Student: How does a binder grip a helical surface where greasy side chains lie among charged and polar ones? The target is a sigma factor from Bacillaceae, possibly just one domain of it, and the binder is a nanobody.

Target sequence: MKGPNHKLIQKAIKGNKKAFEQLIMKHHEQMYRTAFLYVRNKEDALDIVQEATYQALVSIHTLKNPEYFMTWFTKIIIRCSGQVIEKRKMLCR

Starting nanobody: QVQLQESGGGLVQAGGSLRLSCAVSGIDASLVGMYWYRQAPGKQRELVAIIMIFGGTEYADSAKGRFTISRDNTKNTVYLQMDNLKPEDTAVYYCNAKRRLINYWGQGTQVTVSS

Tutor: It has to cover nonpolar surface without stranding polar groups away from water. Every structure and binding effect here comes from computation, and none from experiment. Numbering runs sequentially along each chain, without an antibody scheme. Each mutant is compared with the baseline, the best design so far.

Student: What happens with G33L? The binder's Gly33, in CDR1, only grazes the target's Gln50.

Tutor: Predicted binding is weaker. The mutant has no reliable modelled placement, so its contacts can't be read. There may be no room for leucine, or the loop may need glycine's flexibility.

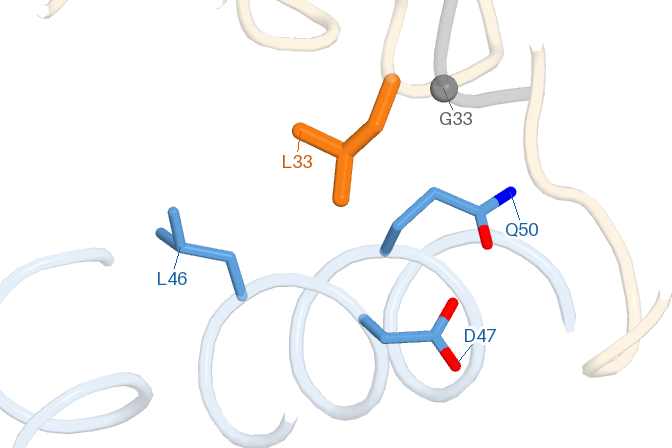
G33L near the target's Leu46, Asp47 and Gln50, with the old side chain gray, the new one orange and target residues blue. These views use one predicted model apiece and draw its polar contacts as dashes; the text follows the consensus of the predictions, so the two can differ.

Student: And M52F, in CDR2? The methionine rests against the target's His28 and Gln50.

Tutor: This is a better predicted binder and becomes the baseline. Phe52 lies on the target's Leu46, Val49 and Gln50. The binder's Ile50 also reaches Leu46, and its Ile51 gains a backbone hydrogen bond to Gln50. A broad, rigid ring probably covers this nonpolar patch better than a flexible chain.

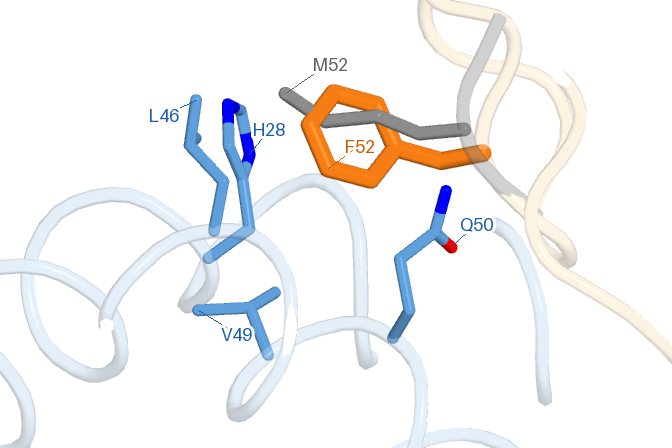
M52F with the target's His28, Leu46, Val49 and Gln50.

Student: What about F54L? The binder's Phe54, also in CDR2, touches the target's Glu21, Ile24, Met25, His28 and Thr53.

Tutor: Predicted binding is much weaker. Leucine meets only the target's Phe20 and Glu21. The binder's Phe52 also leaves Val49, and its Lys98 loses a salt bridge to the target's Asp47. Leucine is greasy too, so the ring's size and shape seem to matter.

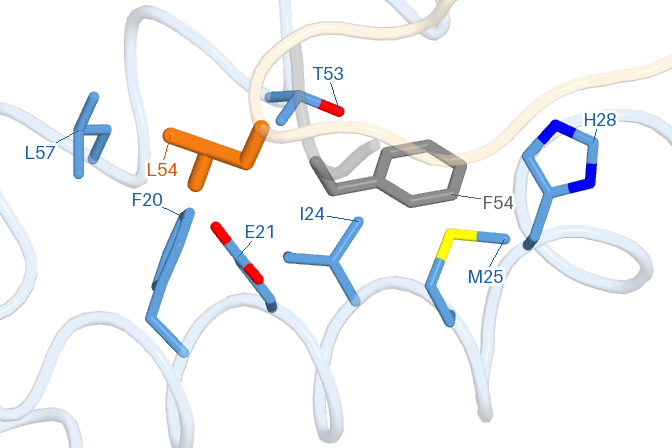
F54L with the target's Phe20, Glu21, Ile24, Met25, His28, Thr53 and Leu57.

Student: In CDR3, Leu101 leans on the target's Gln83, Val84 and Lys87, with a backbone hydrogen bond to Lys87. What does L101R do?

Tutor: Predicted binding is essentially unchanged, and the baseline keeps leucine. Arginine retains only the packing against Lys87, while the binder's Ser30 gains a hydrogen bond to the target's Lys17. Arginine's long hydrocarbon stem may partly stand in for leucine.

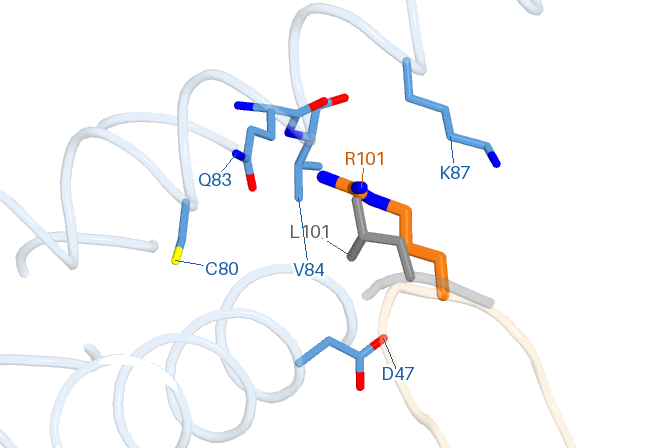
L101R with the target's Asp47, Cys80, Gln83, Val84 and Lys87.

Student: How about I53M+R100N? Ile53, in CDR2, sits on the target's Thr53 and Tyr54, with a backbone hydrogen bond to Gln50. Arg100, in CDR3, has one to the target's Glu51.

Tutor: The pair gives stronger predicted binding, and both edits join the baseline. Met53 keeps isoleucine's contacts and extends to the target's Leu57, while Asn100 hardly meets Glu51. The binder's Phe54 gains Val49, though its Leu31 loses Tyr54 and its Leu101 loses Val84. Methionine's reach may help, but neither edit can be credited alone.

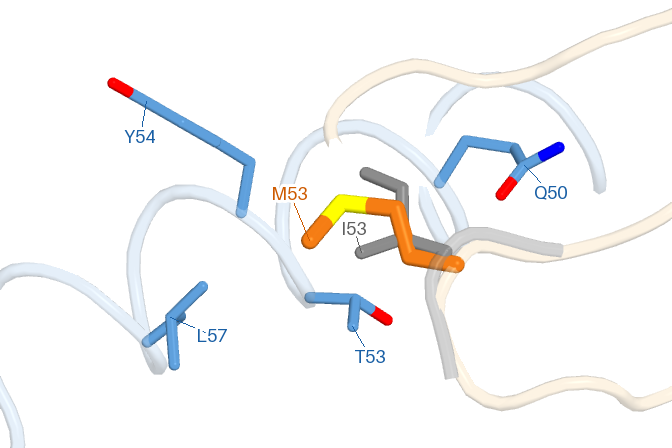
I53M with the target's Gln50, Thr53, Tyr54 and Leu57.

Student: And L101I? The binder's leucine now has its packing and backbone hydrogen bond with the target's Lys87.

Tutor: That makes a poorer predicted binder. Isoleucine keeps both interactions and even adds the target's Gln83, so the contacts don't explain the drop. Branching next to the backbone might suit this loop less well.

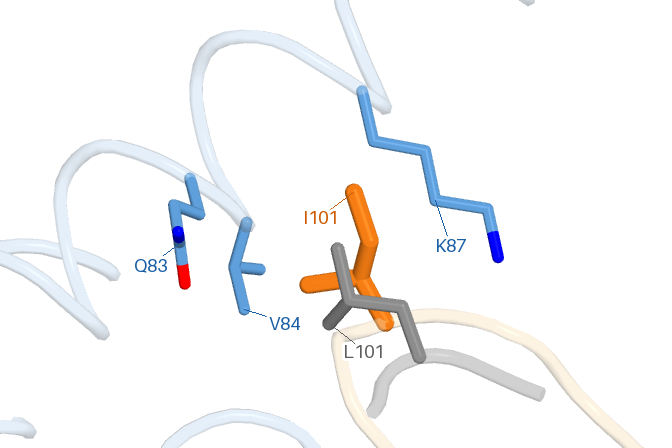
L101I with the target's Gln83, Val84 and Lys87.

Student: What if that same leucine against Lys87 changes by L101N?

Tutor: Predicted binding becomes far weaker. Asparagine preserves both interactions with the target's Lys87, though the binder's Phe54 slips off Val49. Taking the substitutions together, this position may prefer a fairly long hydrocarbon stretch without early branching, which leucine and arginine both offer.

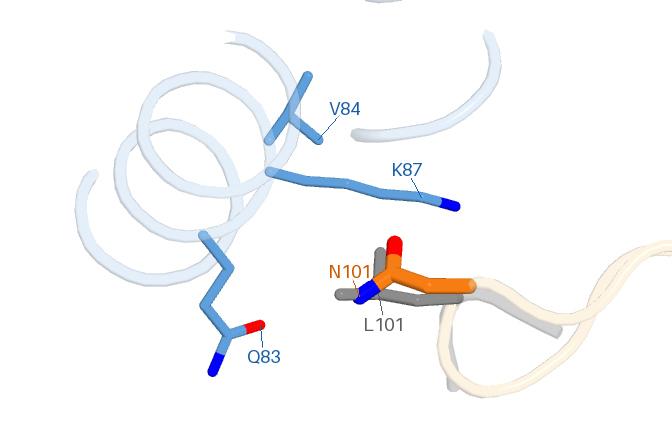
L101N with the target's Gln83, Val84 and Lys87.

Student: Consider I50K+I102V. Ile50, in CDR2, contacts the target's Leu46, while Ile102, in CDR3, has no lasting contact with the target.

Tutor: The mutant is a much poorer predicted binder. Lys50 only brushes the target's Glu43, Leu46 and Asp47, and Val102 stays out of contact. The binder's Leu31 and Leu101 gain packing, but its Phe54 loses Val49. Trading nonpolar packing for a charge with no salt bridge could be costly, though the valine may contribute too.

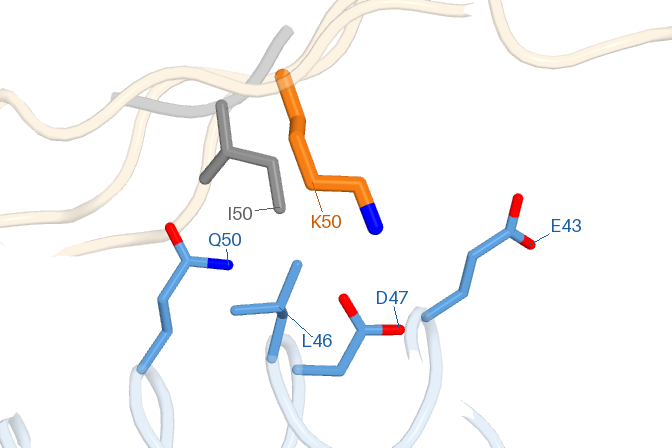
I50K with the target's Glu43, Leu46, Asp47 and Gln50.

Student: What of G56M+I102F? Gly56, in CDR2, just skims the target's Met25, and the binder's Ile102 again has no steady partner.

Tutor: Predicted binding is weaker. Met56 settles against the target's Met25 and His28, while Phe102 finds no partner. The binder's Phe52 gains His28 and its Leu101 gains Val84, but its Phe54 loses Val49. Added contact doesn't guarantee a gain. Losing glycine might strain the loop, but the edits can't be separated.

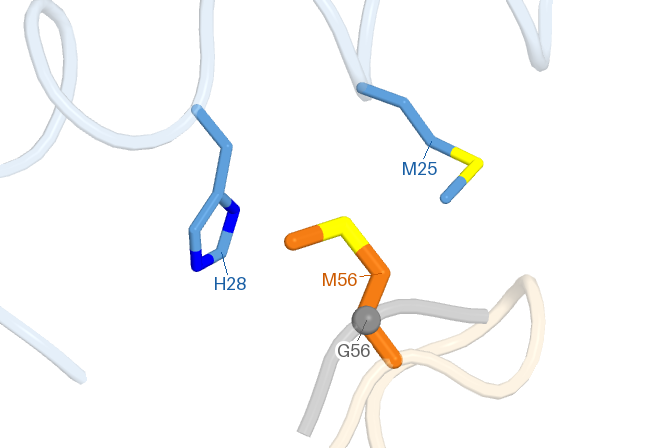
G56M with the target's Met25 and His28.

Student: In CDR1, Leu31 is now only faintly in touch with the target's Lys17, Tyr54 and Leu57. How does L31P fare?

Tutor: It is a far poorer predicted binder. Proline does rest on Tyr54, and the binder's Asn100 gains a hydrogen bond to the target's Gln55, so the contacts offer no explanation. Proline restricts the backbone and lacks an amide hydrogen, which may distort CDR1.

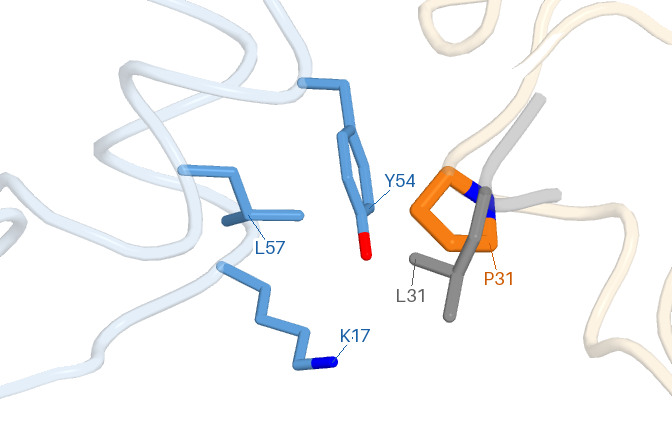
L31P with the target's Lys17, Tyr54 and Leu57.

Student: And S30V+F54L? Ser30, in CDR1, grazes the target's Lys17. The binder's Phe54 spans the target's Glu21, Ile24, Met25, His28, Val49 and Thr53.

Tutor: Together they make predicted binding much weaker. Val30 has no persistent contact. Leu54 touches the target's Phe20, Glu21, Ile24 and Thr53, but misses Met25, His28 and Val49. F54L alone was very costly on an earlier baseline, so it is the likelier cause.

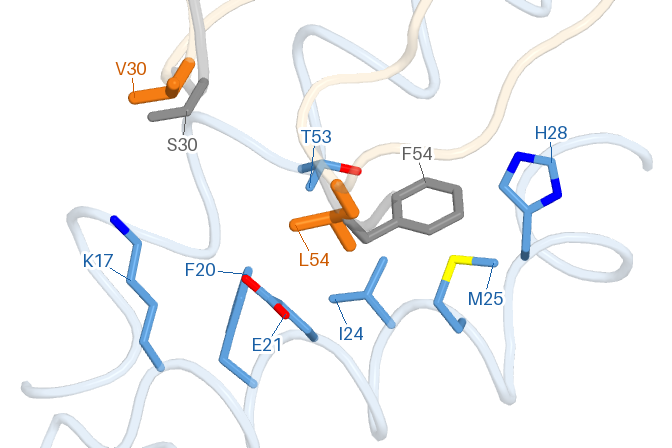
S30V+F54L with the target's Lys17, Phe20, Glu21, Ile24, Met25, His28 and Thr53.

Student: The binder's Tyr35, in CDR1, hydrogen bonds to the target's Asp47. What comes of Y35E?

Tutor: A much poorer predicted binder. Glutamate puts a negative charge close to Asp47, probably replacing the hydrogen bond with repulsion. The binder's Phe54 also loses Val49, although its Leu31 gains Tyr54 and its Phe52 gains His28.

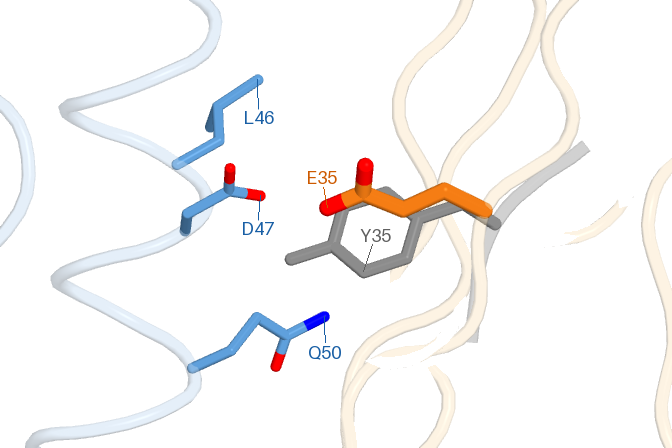
Y35E with the target's Leu46, Asp47 and Gln50.

Student: What about F52M, restoring the original residue? The binder's ring covers the target's Leu46, Val49 and Gln50.

Tutor: Predicted binding is weaker. Methionine holds only Gln50. The binder's Leu31 regains Tyr54, while its Phe54 gains the target's Phe20 but loses Met25, His28 and Val49. This suggests that Phe52 also helps position the neighbouring ring.

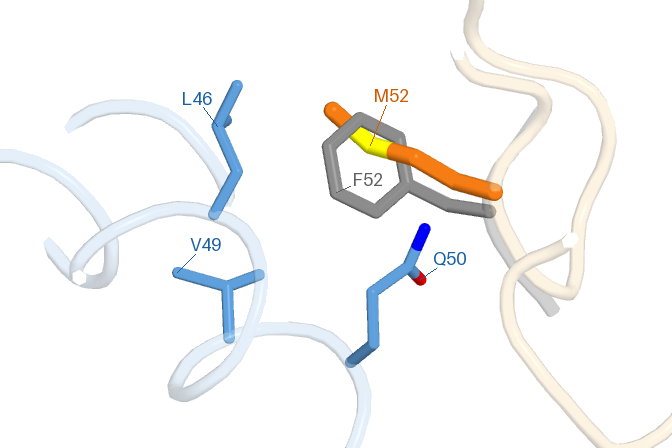
F52M with the target's Leu46, Val49 and Gln50.

Student: And L31S? The binder's leucine still makes only glancing contact with the target's Lys17, Tyr54 and Leu57.

Tutor: Predicted binding is stronger, and this becomes the baseline. Serine itself merely grazes Tyr54, and the new contacts appear in CDR3. The binder's Asn100 lies against Tyr54 and hydrogen bonds to the target's Gln55, and its Leu101 gains a backbone hydrogen bond to Glu51. A small polar residue may let the loops settle without proline's backbone constraint.

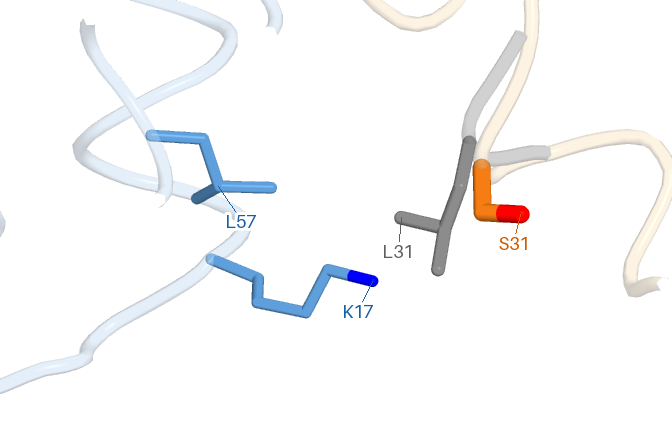
L31S with the target's Lys17 and Leu57.

Student: How does M53H+F54S do? The binder's Met53 touches the target's Gln50, Thr53 and Tyr54, with a backbone hydrogen bond to Gln50. Its Phe54 still fills the patch around the target's Ile24, Met25 and Val49.

Tutor: This mutant is a far poorer predicted binder. His53 keeps methionine's contacts, but Ser54 reaches only Ile24. Other CDR2 residues gain contacts, while CDR3 loses Asn100's packing on Tyr54 and Leu101's bond to Glu51. The missing ring is the likelier problem, though histidine's effect isn't isolated.

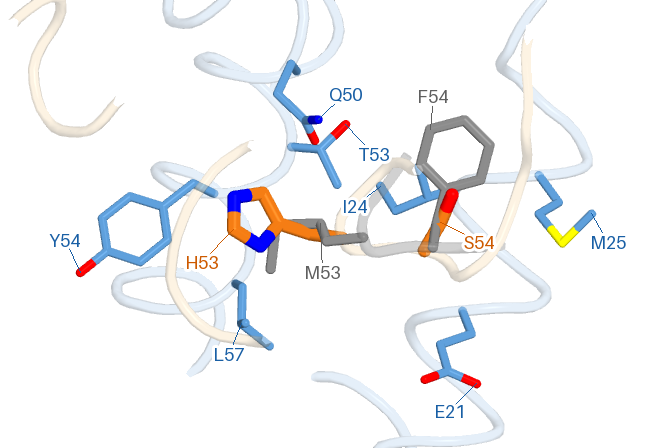
M53H+F54S with the target's Glu21, Ile24, Met25, Gln50, Thr53, Tyr54 and Leu57.

Student: What does F52M do now that Ser31 is present? The binder's Phe52 still lies on the target's Leu46, Val49 and Gln50.

Tutor: On this baseline, predicted binding is much weaker. Methionine touches the target's His28, Leu46 and Gln50 but misses Val49. The binder's Tyr37 and Ile50 gain contacts, yet its Phe54 loses Val49, Met53 loses packing on Gln50, and Asn100 leaves Tyr54. The ring plausibly supports the fit well beyond its own contacts.

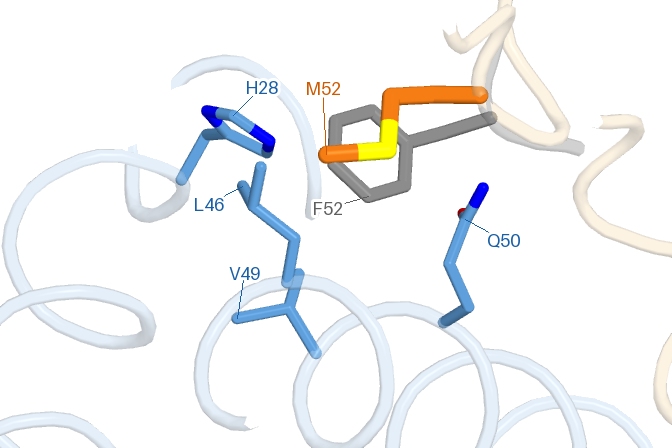
F52M with the target's His28, Leu46, Val49 and Gln50.

Student: And K98T+R99F, in CDR3? Lys98 lies against the target's Asp47 and forms a salt bridge with it, while Arg99 rests on the target's Tyr54.

Tutor: The result is a much poorer predicted binder. Thr98 touches and hydrogen bonds to Asp47, and Phe99 stays on Tyr54, but the salt bridge is gone. Packing shifts elsewhere too, with the binder's Phe52 losing Val49. Removing positive charges beside an acidic stretch probably hurts, though each edit's share is unknown.

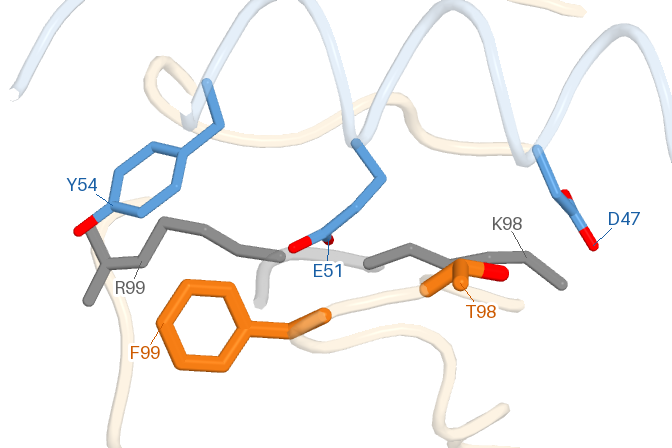
K98T+R99F with the target's Asp47, Glu51 and Tyr54.

Student: What about F54P? The binder's phenylalanine contacts the target's Glu21, Ile24, Met25, His28, Val49 and Thr53.

Tutor: Predicted binding is far weaker. Proline keeps only Glu21, Ile24 and Met25. CDR1 gains a salt bridge and hydrogen bonds to the target's Lys17, but the binder's Met53 loses packing on Gln50 and Tyr54, and its Asn100 leaves Tyr54. Like leucine and serine, proline seems too small to fill the space.

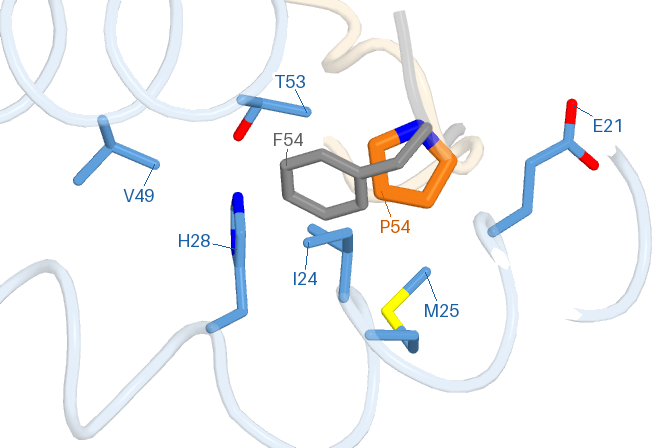
F54P with the target's Glu21, Ile24, Met25, His28, Val49 and Thr53.

Student: Which design comes out best overall?

Tutor: The one carrying L31S+M52F+I53M+R100N. It is a far better predicted binder than the start, and its interface is modelled with confidence.

Final nanobody: QVQLQESGGGLVQAGGSLRLSCAVSGIDASSVGMYWYRQAPGKQRELVAIIFMFGGTEYADSAKGRFTISRDNTKNTVYLQMDNLKPEDTAVYYCNAKRNLINYWGQGTQVTVSS

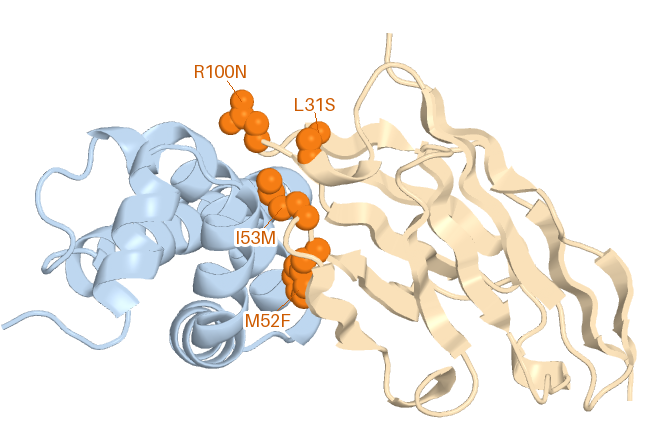
The whole final complex, with the target pale blue, the binder pale orange and side chains that differ from the start as orange spheres.

Student: So what does this target want from a binder?

Tutor: The predictions favor aromatic rings in CDR2: Phe52 over the target's Leu46, Val49 and Gln50, and Phe54 among its Ile24, Met25, His28, Val49 and Thr53. Between them, the binder's Met53 packs along the helix and makes a backbone hydrogen bond to Gln50.

They also favor complementing the target's Asp47, with a hydrogen bond from the binder's Tyr35 and a positive charge from its Lys98. In CDR3, Arg99 and Asn100 meet the target's Tyr54, and Asn100 hydrogen bonds to Glu51 and Gln55, though neither position is tested alone. Leucine suits binder position 101, with arginine tolerated on an earlier baseline. CDR1 does best with small residues, serine at 31 and glycine at 33.

The predictions argue against shrinking either ring, placing negative charge beside Asp47, putting proline at binder position 31, or using isoleucine or asparagine at 101. They favor keeping the aromatic core and its polar partners seated together over simply adding contacts at the edges.